Mutating a helical minibinder against FliS

The target is FliS of Calditerricola satsumensis, a chaperone that escorts flagellin for export.

Target sequence: MNPTMQQYRQQVVQTATPAQLLLMLYDGAIRFTKQAIVATKEKRIQEAHEANLRVQDIVREWMVTLDPSYPIAQNLMALYDYFLHLLIQANVKKDAAPLEELLGYLEELRDAWAQAAKQVAGQMALAEGGAKR

The starting binder has 71 residues and three helices: QPSPPSIQEILKALVDAAKKSDDDGDDSKKKAIELYEELLKGTKKMIDRYKRKFLSGDFSDEDEEAFKKLL

Predicted complex (target, then binder):
Amino acid sequence: MNPTMQQYRQQVVQTATPAQLLLMLYDGAIRFTKQAIVATKEKRIQEAHEANLRVQDIVREWMVTLDPSYPIAQNLMALYDYFLHLLIQANVKKDAAPLEELLGYLEELRDAWAQAAKQVAGQMALAEGGAKR
Amino acid sequence: QPSPPSIQEILKALVDAAKKSDDDGDDSKKKAIELYEELLKGTKKMIDRYKRKFLSGDFSDEDEEAFKKLL
Repeated sequence: MNPTMQQYRQQVVQTATPAQLLLMLYDGAIRFTKQAIVATKEKRIQEAHEANLRVQDIVREWMVTLDPSYPIAQNLMALYDYFLHLLIQANVKKDAAPLEELLGYLEELRDAWAQAAKQVAGQMALAEGGAKR
Repeated sequence: QPSPPSIQEILKALVDAAKKSDDDGDDSKKKAIELYEELLKGTKKMIDRYKRKFLSGDFSDEDEEAFKKLL
């Protein structure tokens, strides 16, 4: 690996918060879901399949790395399992409708997590600067 | 036994809990913060694995472009 590229990657990882990384993974899933929708509607079957599989890989990574000991995990696992169902159905049937449903869920969750991340950032700023009302 | 909640009910519960604002009162905001912290803890392995993939260069060009836009 190029040493300049390694220094760049280390700086990026050091500046990105866990919250930013989580949102980025949602943005990736959203991007590939949109690509799969377009390719499906334009009947570009190989492109639709490849984009769909990328979303499936992301969702499976989310499921495999989820810590089941936290209460939120039960709800998230149920959602992720349903997302895989939608992706598989869209791929098997060559149908964009399950992907459009999935896209809506991904966008709602991403927006919710972005708003929660804003609340966490505000809380940490108050704790660091003292409680100013 | 009560039937399990639908996917829309699960989604709505998570979204509503996470979108609590200062206007909804301090208790609601505190619950949203606690839910989000629980999310980050529950996905810590995912975040750590993603960091390792990025440091090693095992990213697609599209994933790297998305990561750069965060910064």

The site spans several FliS helices and the loop containing L66, D67 and Y70, mixing hydrophobic side chains with charged ones. All structures and binding outcomes here are computational estimates, and none has been measured. Each design is compared with the template, the best binder so far. Target residues are labelled FliS, and all others are the binder's.

Design 1. L14S with E38L is predicted to destabilize the complex. In the template, L14 in helix 1 and E38 in helix 2 both touch FliS I72, and E38 hydrogen-bonds to its backbone. The variant cannot be placed reliably, and lost packing or lost hydrogen bonding could be responsible.

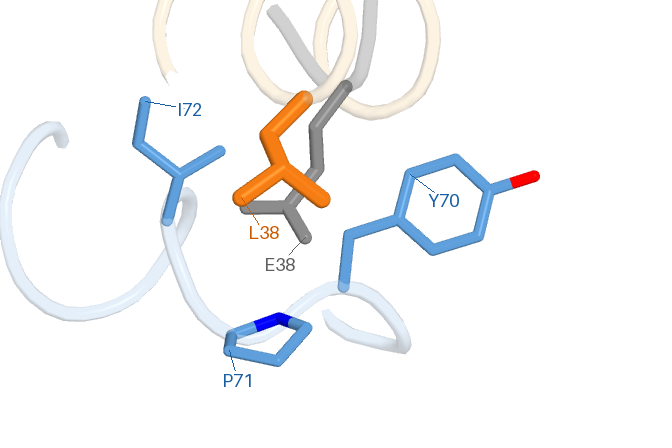
E38L beside FliS Y70, P71 and I72, with the old side chain gray, the new one orange and target residues blue. Each close-up shows one of several predicted models, with close polar atoms joined by dashes; only those that persist from model to model count as bonds in the text.

Design 2. D22Y and K41V give a predicted loss, with no dependable binding mode. Loop residue D22 has no steady target contact, whereas K41 lies against FliS Y70. Valine is shorter and less suited to a helix, but its effect is not isolated.

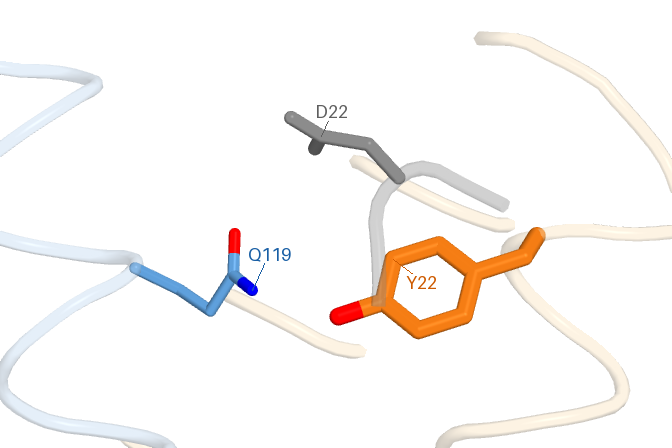
D22Y near FliS Q119, with the variant laid onto the template's pose.

Design 3. Combining L14N, G42M and A66W is predicted to destabilize the complex. G42 forms a backbone hydrogen bond with FliS D67, and A66 in helix 3 touches FliS M24. Larger side chains may crowd these spots while asparagine weakens hydrophobic packing at 14, though the pose is too uncertain to tell.

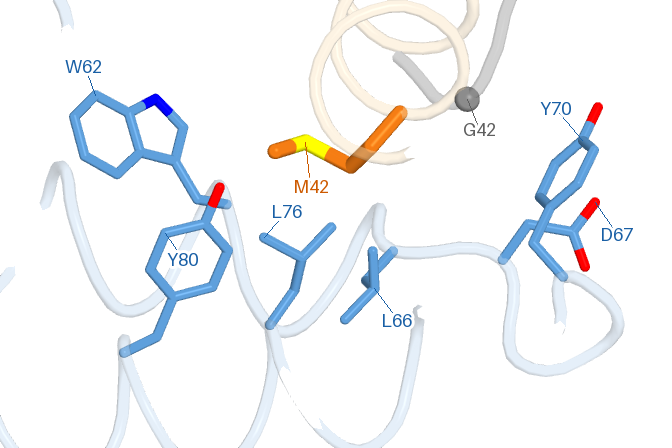
G42M among FliS W62, L66, D67, Y70, L76 and Y80.

Design 4. M46V with L71Q brings a predicted loss and an unresolved pose. M46 reaches from helix 2 to FliS L25, W62 and T65, and the terminal L71 covers FliS V12. Either valine's shorter reach or glutamine's polarity could cost hydrophobic contact.

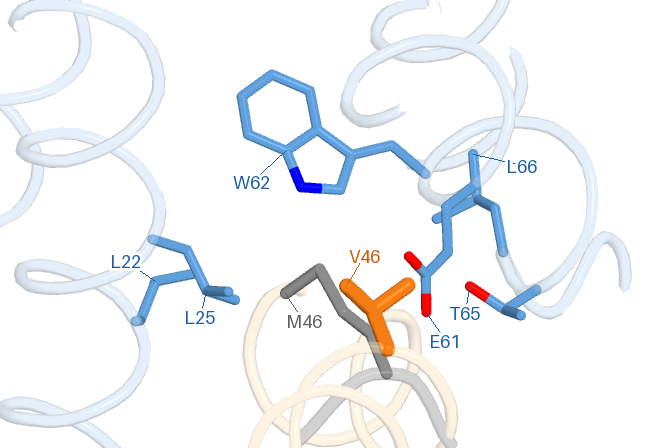
M46V among FliS L22, L25, E61, W62, T65 and L66.

Design 5. A18G leaves predicted stability about the same. The alanine methyl in helix 1 rests on FliS A112 and W113, which glycine only grazes, so this small contact appears dispensable. The template is kept.

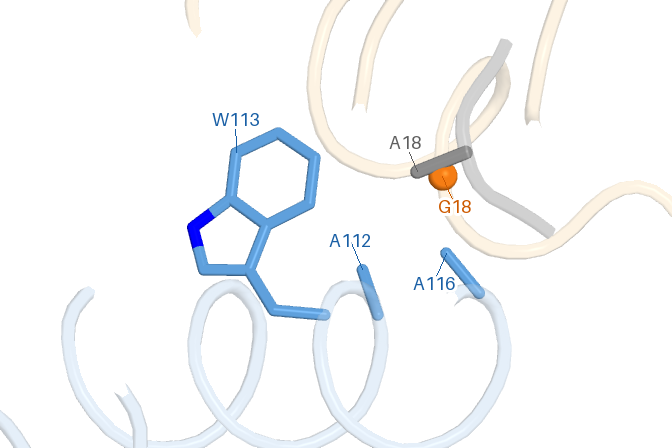
A18G beside FliS A112, W113 and A116.

Design 6. K29W, I47L and S56P, all in helix 2, are together predicted to destabilize the complex. K29 touches FliS Q119, I47 sits on FliS P18 and L21, and S56 hardly meets the target. Proline may distort the helix end, but no reliable pose emerges to distinguish the causes.

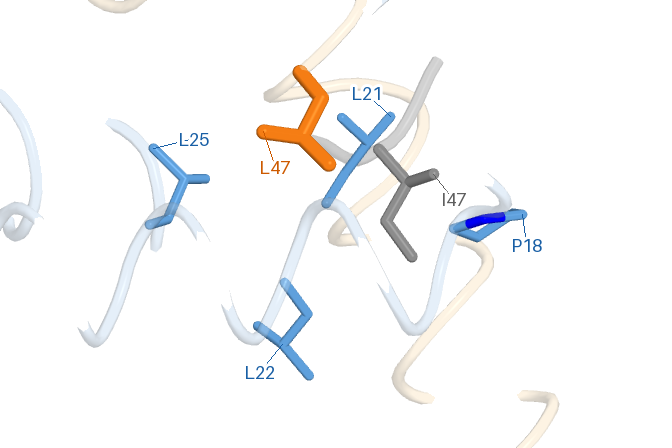
I47L beside FliS P18, L21, L22 and L25.

Design 7. K51D alone is a predicted loss. K51 in helix 2 lies across FliS V13 and L21, and the variant has no convincing placement. Lysine's long hydrocarbon stem probably suits this patch better than aspartate, which holds its charge close to the backbone.

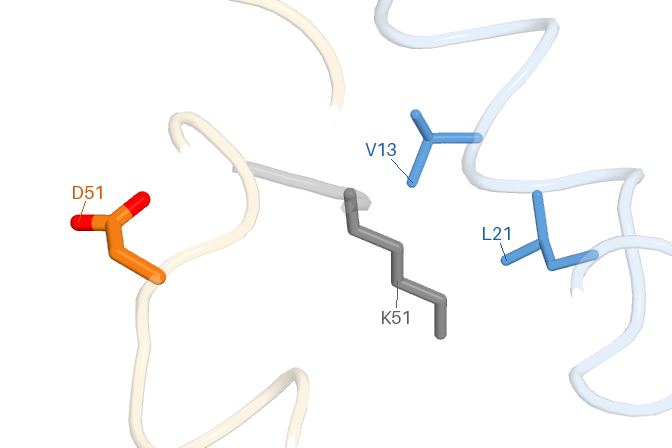
K51D near FliS V13 and L21, with the variant laid onto the template's pose.

Design 8. E62V is predicted to stabilize the complex greatly. In the loop before helix 3, E62 touches FliS F32 and forms a salt bridge with FliS R54. Valine gives these up, keeps the backbone hydrogen bond to FliS R31 and settles against FliS M24, while F54 shifts toward FliS L21 and L25. Hydrophobic packing here seems worth more than the ion pair. This design becomes the template.

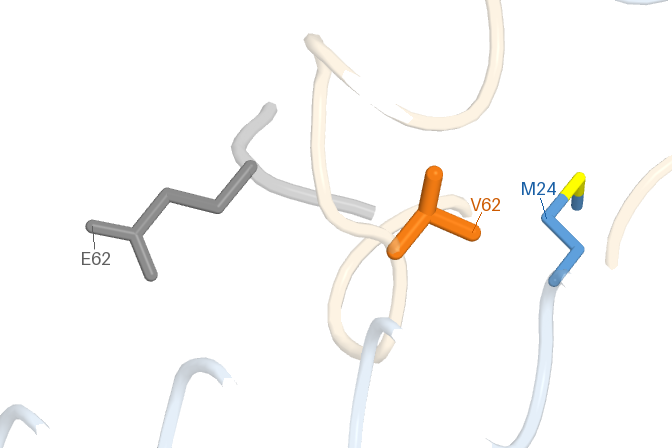
E62V beside FliS M24, with the old binder laid onto the new pose.

Design 9. L14K with A18F produces a large predicted loss, leaving the binding mode undefined. Lysine introduces charge where L14 meets FliS I72 and N75, and phenylalanine adds a rigid ring where A18 meets FliS A112 and W113. Either could unseat helix 1.

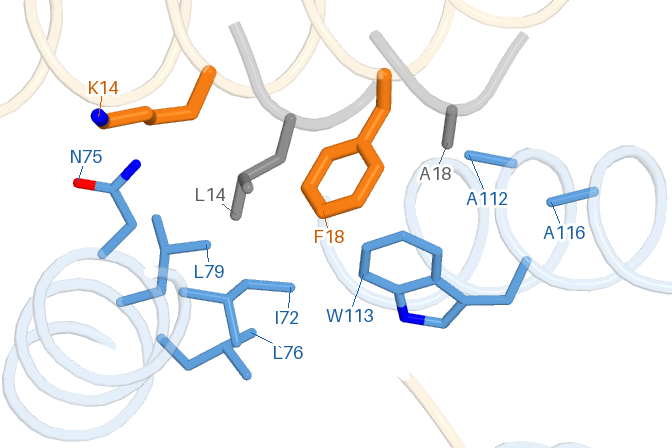
A18F and L14K near FliS I72, N75, L76, L79, A112, W113 and A116, with the variant laid onto the template's pose.

Design 10. I47N is predicted to destabilize the complex severely. No trustworthy pose remains once the isoleucine on FliS P18 and L21 is replaced. These nonpolar side chains offer an amide no hydrogen-bond partner, so the position probably needs a hydrophobic residue.

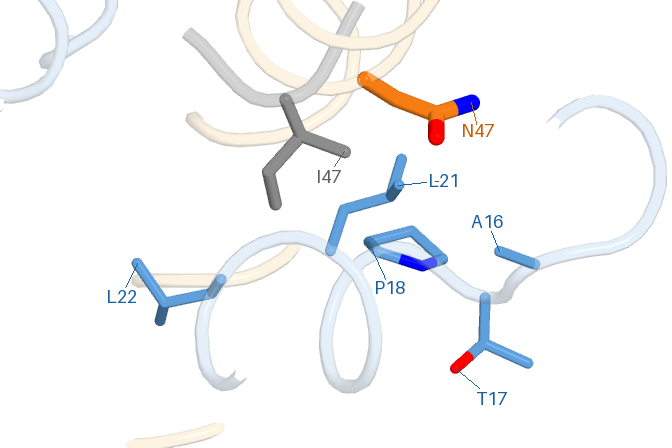
I47N among FliS A16, T17, P18, L21 and L22.

Design 11. For I10M with E64K, the predicted loss is large and the pose uncertain. I10 in helix 1 fits against FliS N75 and L79, and E64 in helix 3 pairs with FliS R9. Charge reversal could turn that attraction into repulsion, although methionine's different shape may also matter.

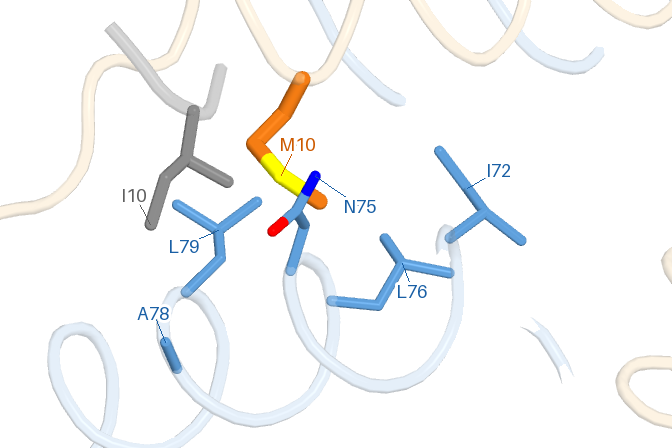
I10M among FliS I72, N75, L76, A78 and L79.

Design 12. G42A with L55E yields a predicted gain. Alanine retains the backbone hydrogen bond to FliS D67 and adds contact with FliS Y70. At the end of helix 2, L55 touches FliS Q10, V13 and Q14, whereas glutamate finds no steady partner. A helix-favoring methyl may fit at 42 where methionine would not, but neither mutation is tested alone. Both enter the template.

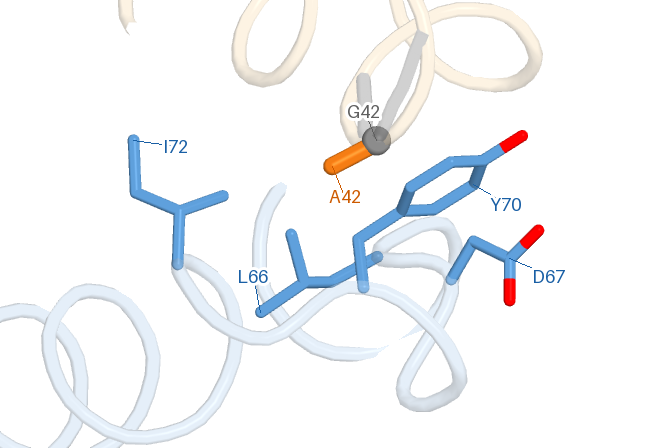
G42A beside FliS L66, D67, Y70 and I72.

Design 13. Q8R, L11N and F54L are jointly predicted to stabilize the complex. In helix 1, arginine loses the hydrogen bond from Q8 to FliS Y105. N11 leaves FliS L79, stays against FliS Y105 and L109, and hydrogen-bonds to FliS E108. L54 only brushes FliS V13, L21 and M24, which phenylalanine covered, while I7, V15 and Y50 gain contacts. The new hydrogen bond and repacking may both contribute, and all three mutations are carried forward.

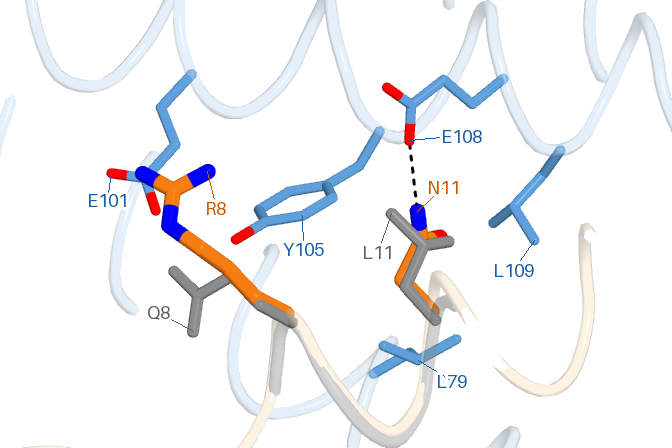
L11N and Q8R near FliS L79, E101, Y105, E108 and L109.

Design 14. A13D with Y50A makes little difference to predicted stability. Position 13 has no steady target contact before or after. Y50 in helix 2 covers FliS L21, M24 and L25, and alanine keeps only the last. A new salt bridge between D63 and FliS R31 may help compensate. Neither mutation is retained.

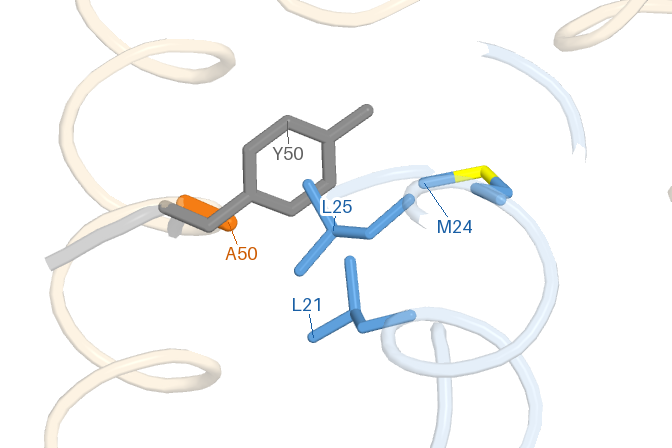
Y50A beside FliS L21, M24 and L25.

Design 15. Y36Q, K41L and S60Y amount to a predicted loss. Glutamine in helix 2 keeps contact with FliS A116, A117 and V120 but loses tyrosine's reach to FliS A19 and W113. L41 still meets FliS Y70. In the loop, Y60 trades serine's hydrogen bond to FliS R54 for packing on FliS F32 and R54 and a backbone bond to FliS R31. Losing the ring at 36 is a plausible cause, though not isolated here.

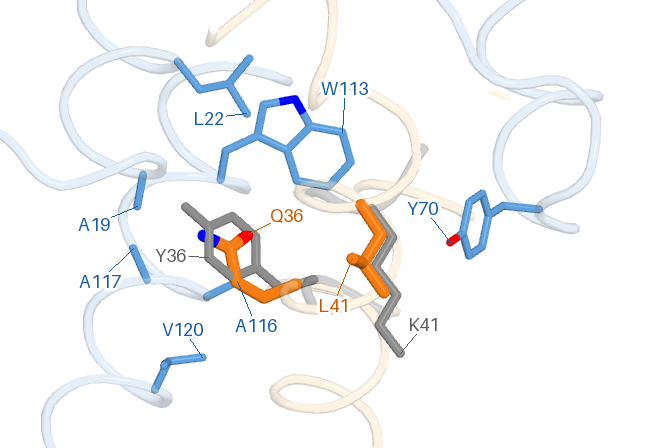
Y36Q and K41L with FliS A19, L22, Y70, W113, A116, A117 and V120.

Design 16. A18L is predicted to be roughly neutral. Leucine keeps contact with FliS W113 but not FliS A112, and L14 shifts from FliS N75 toward FliS W113. As with glycine, the interface seems to adjust without benefit, and the template stands.

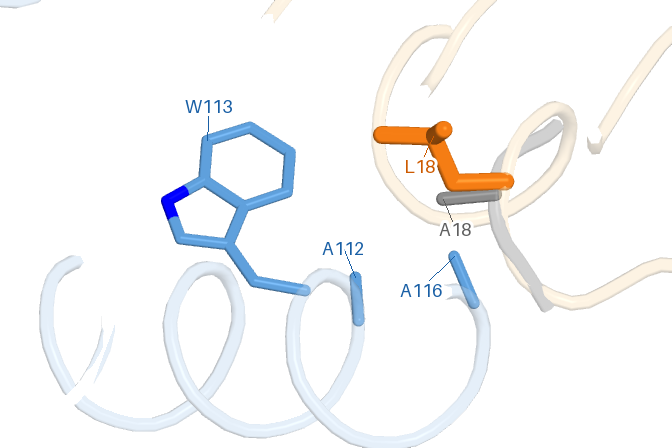
A18L beside FliS A112, W113 and A116.

Design 17. Y36A is predicted to destabilize the complex. Alanine touches only FliS A116, giving up FliS A19, W113, A117 and V120. New contacts from L40 and I47 apparently cannot compensate. Together with design 15, this suggests that the pocket needs a large ring to fill it.

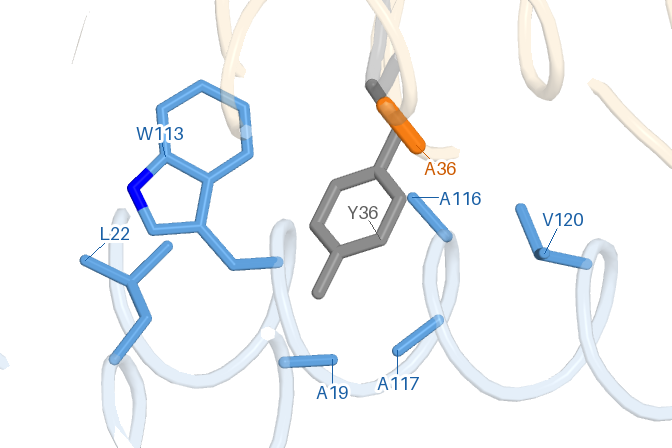
Y36A among FliS A19, L22, W113, A116, A117 and V120.

Design 18. A18L, F59Y and K68R bring no clear predicted change. L18 again touches FliS W113 without FliS A112. In the loop, Y59 loses phenylalanine's contact with FliS V13 but hydrogen-bonds to the backbone of FliS R9, while R68 in helix 3 loses lysine's contact with FliS Y8. These exchanges may be minor or may cancel, and none is kept.

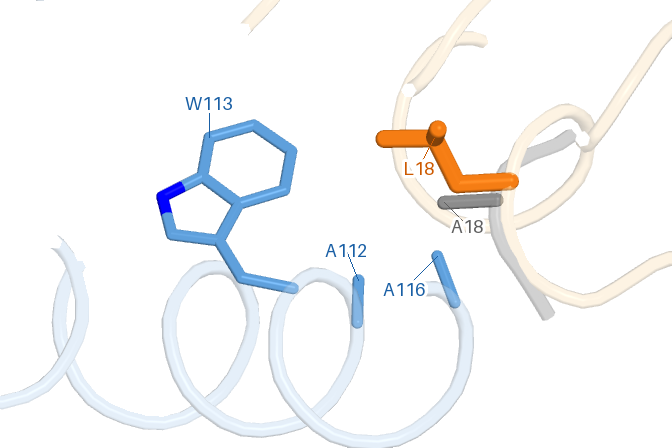
A18L in this triple mutant, beside FliS A112, W113 and A116.

Design 19. V15K with K68L causes a large predicted loss. V15 in helix 1 nestles against FliS E108, L109 and A112, whereas lysine merely skims FliS E108, and L14 loses FliS I72 and N75. L68 loses FliS Y8, but so does R68 in design 18 without an overall penalty. The charge and length of K15 are therefore the likelier cause.

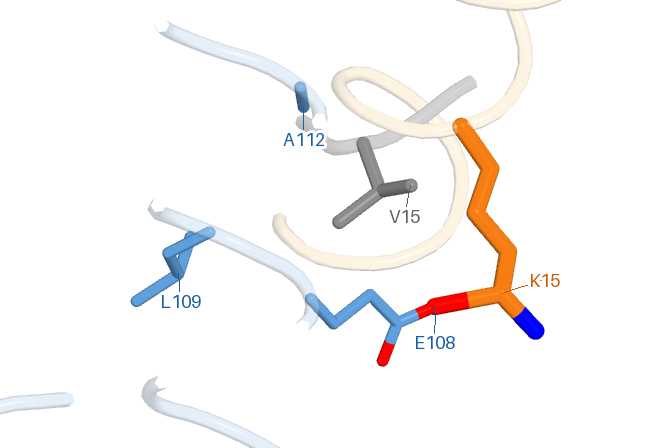
V15K beside FliS E108, L109 and A112.

The best binder is design 13, which carries Q8R, L11N, G42A, F54L, L55E and E62V and is predicted to form a far more stable complex than the starting design.

Final sequence: QPSPPSIREINKALVDAAKKSDDDGDDSKKKAIELYEELLKATKKMIDRYKRKLESGDFSDVDEEAFKKLL

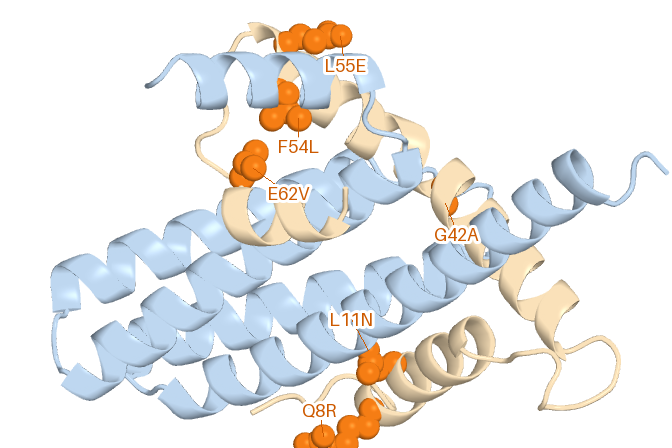
The final complex, with FliS pale blue, the binder pale orange and side chains that differ from the start as orange spheres.

The predictions favor hydrophobic side chains matched to separate patches of FliS. Single mutations give the firmest evidence: a large aromatic at 36 against FliS A19 and W113, a nonpolar residue at 47 on FliS P18 and L21, a long stem at 51 over FliS L21, and valine at 62 on FliS M24.

Combined mutations more tentatively support keeping L14, V15 and M46, a small residue at 42, an asparagine at 11 to hydrogen-bond with FliS E108, and an acid at 64 facing FliS R9. Position 18 accepts glycine through leucine, and the ring at 50 appears dispensable. The predictions disfavor shrinking 36, placing short polar side chains at 47 or 51 and, less certainly, introducing charge at 14 or 15.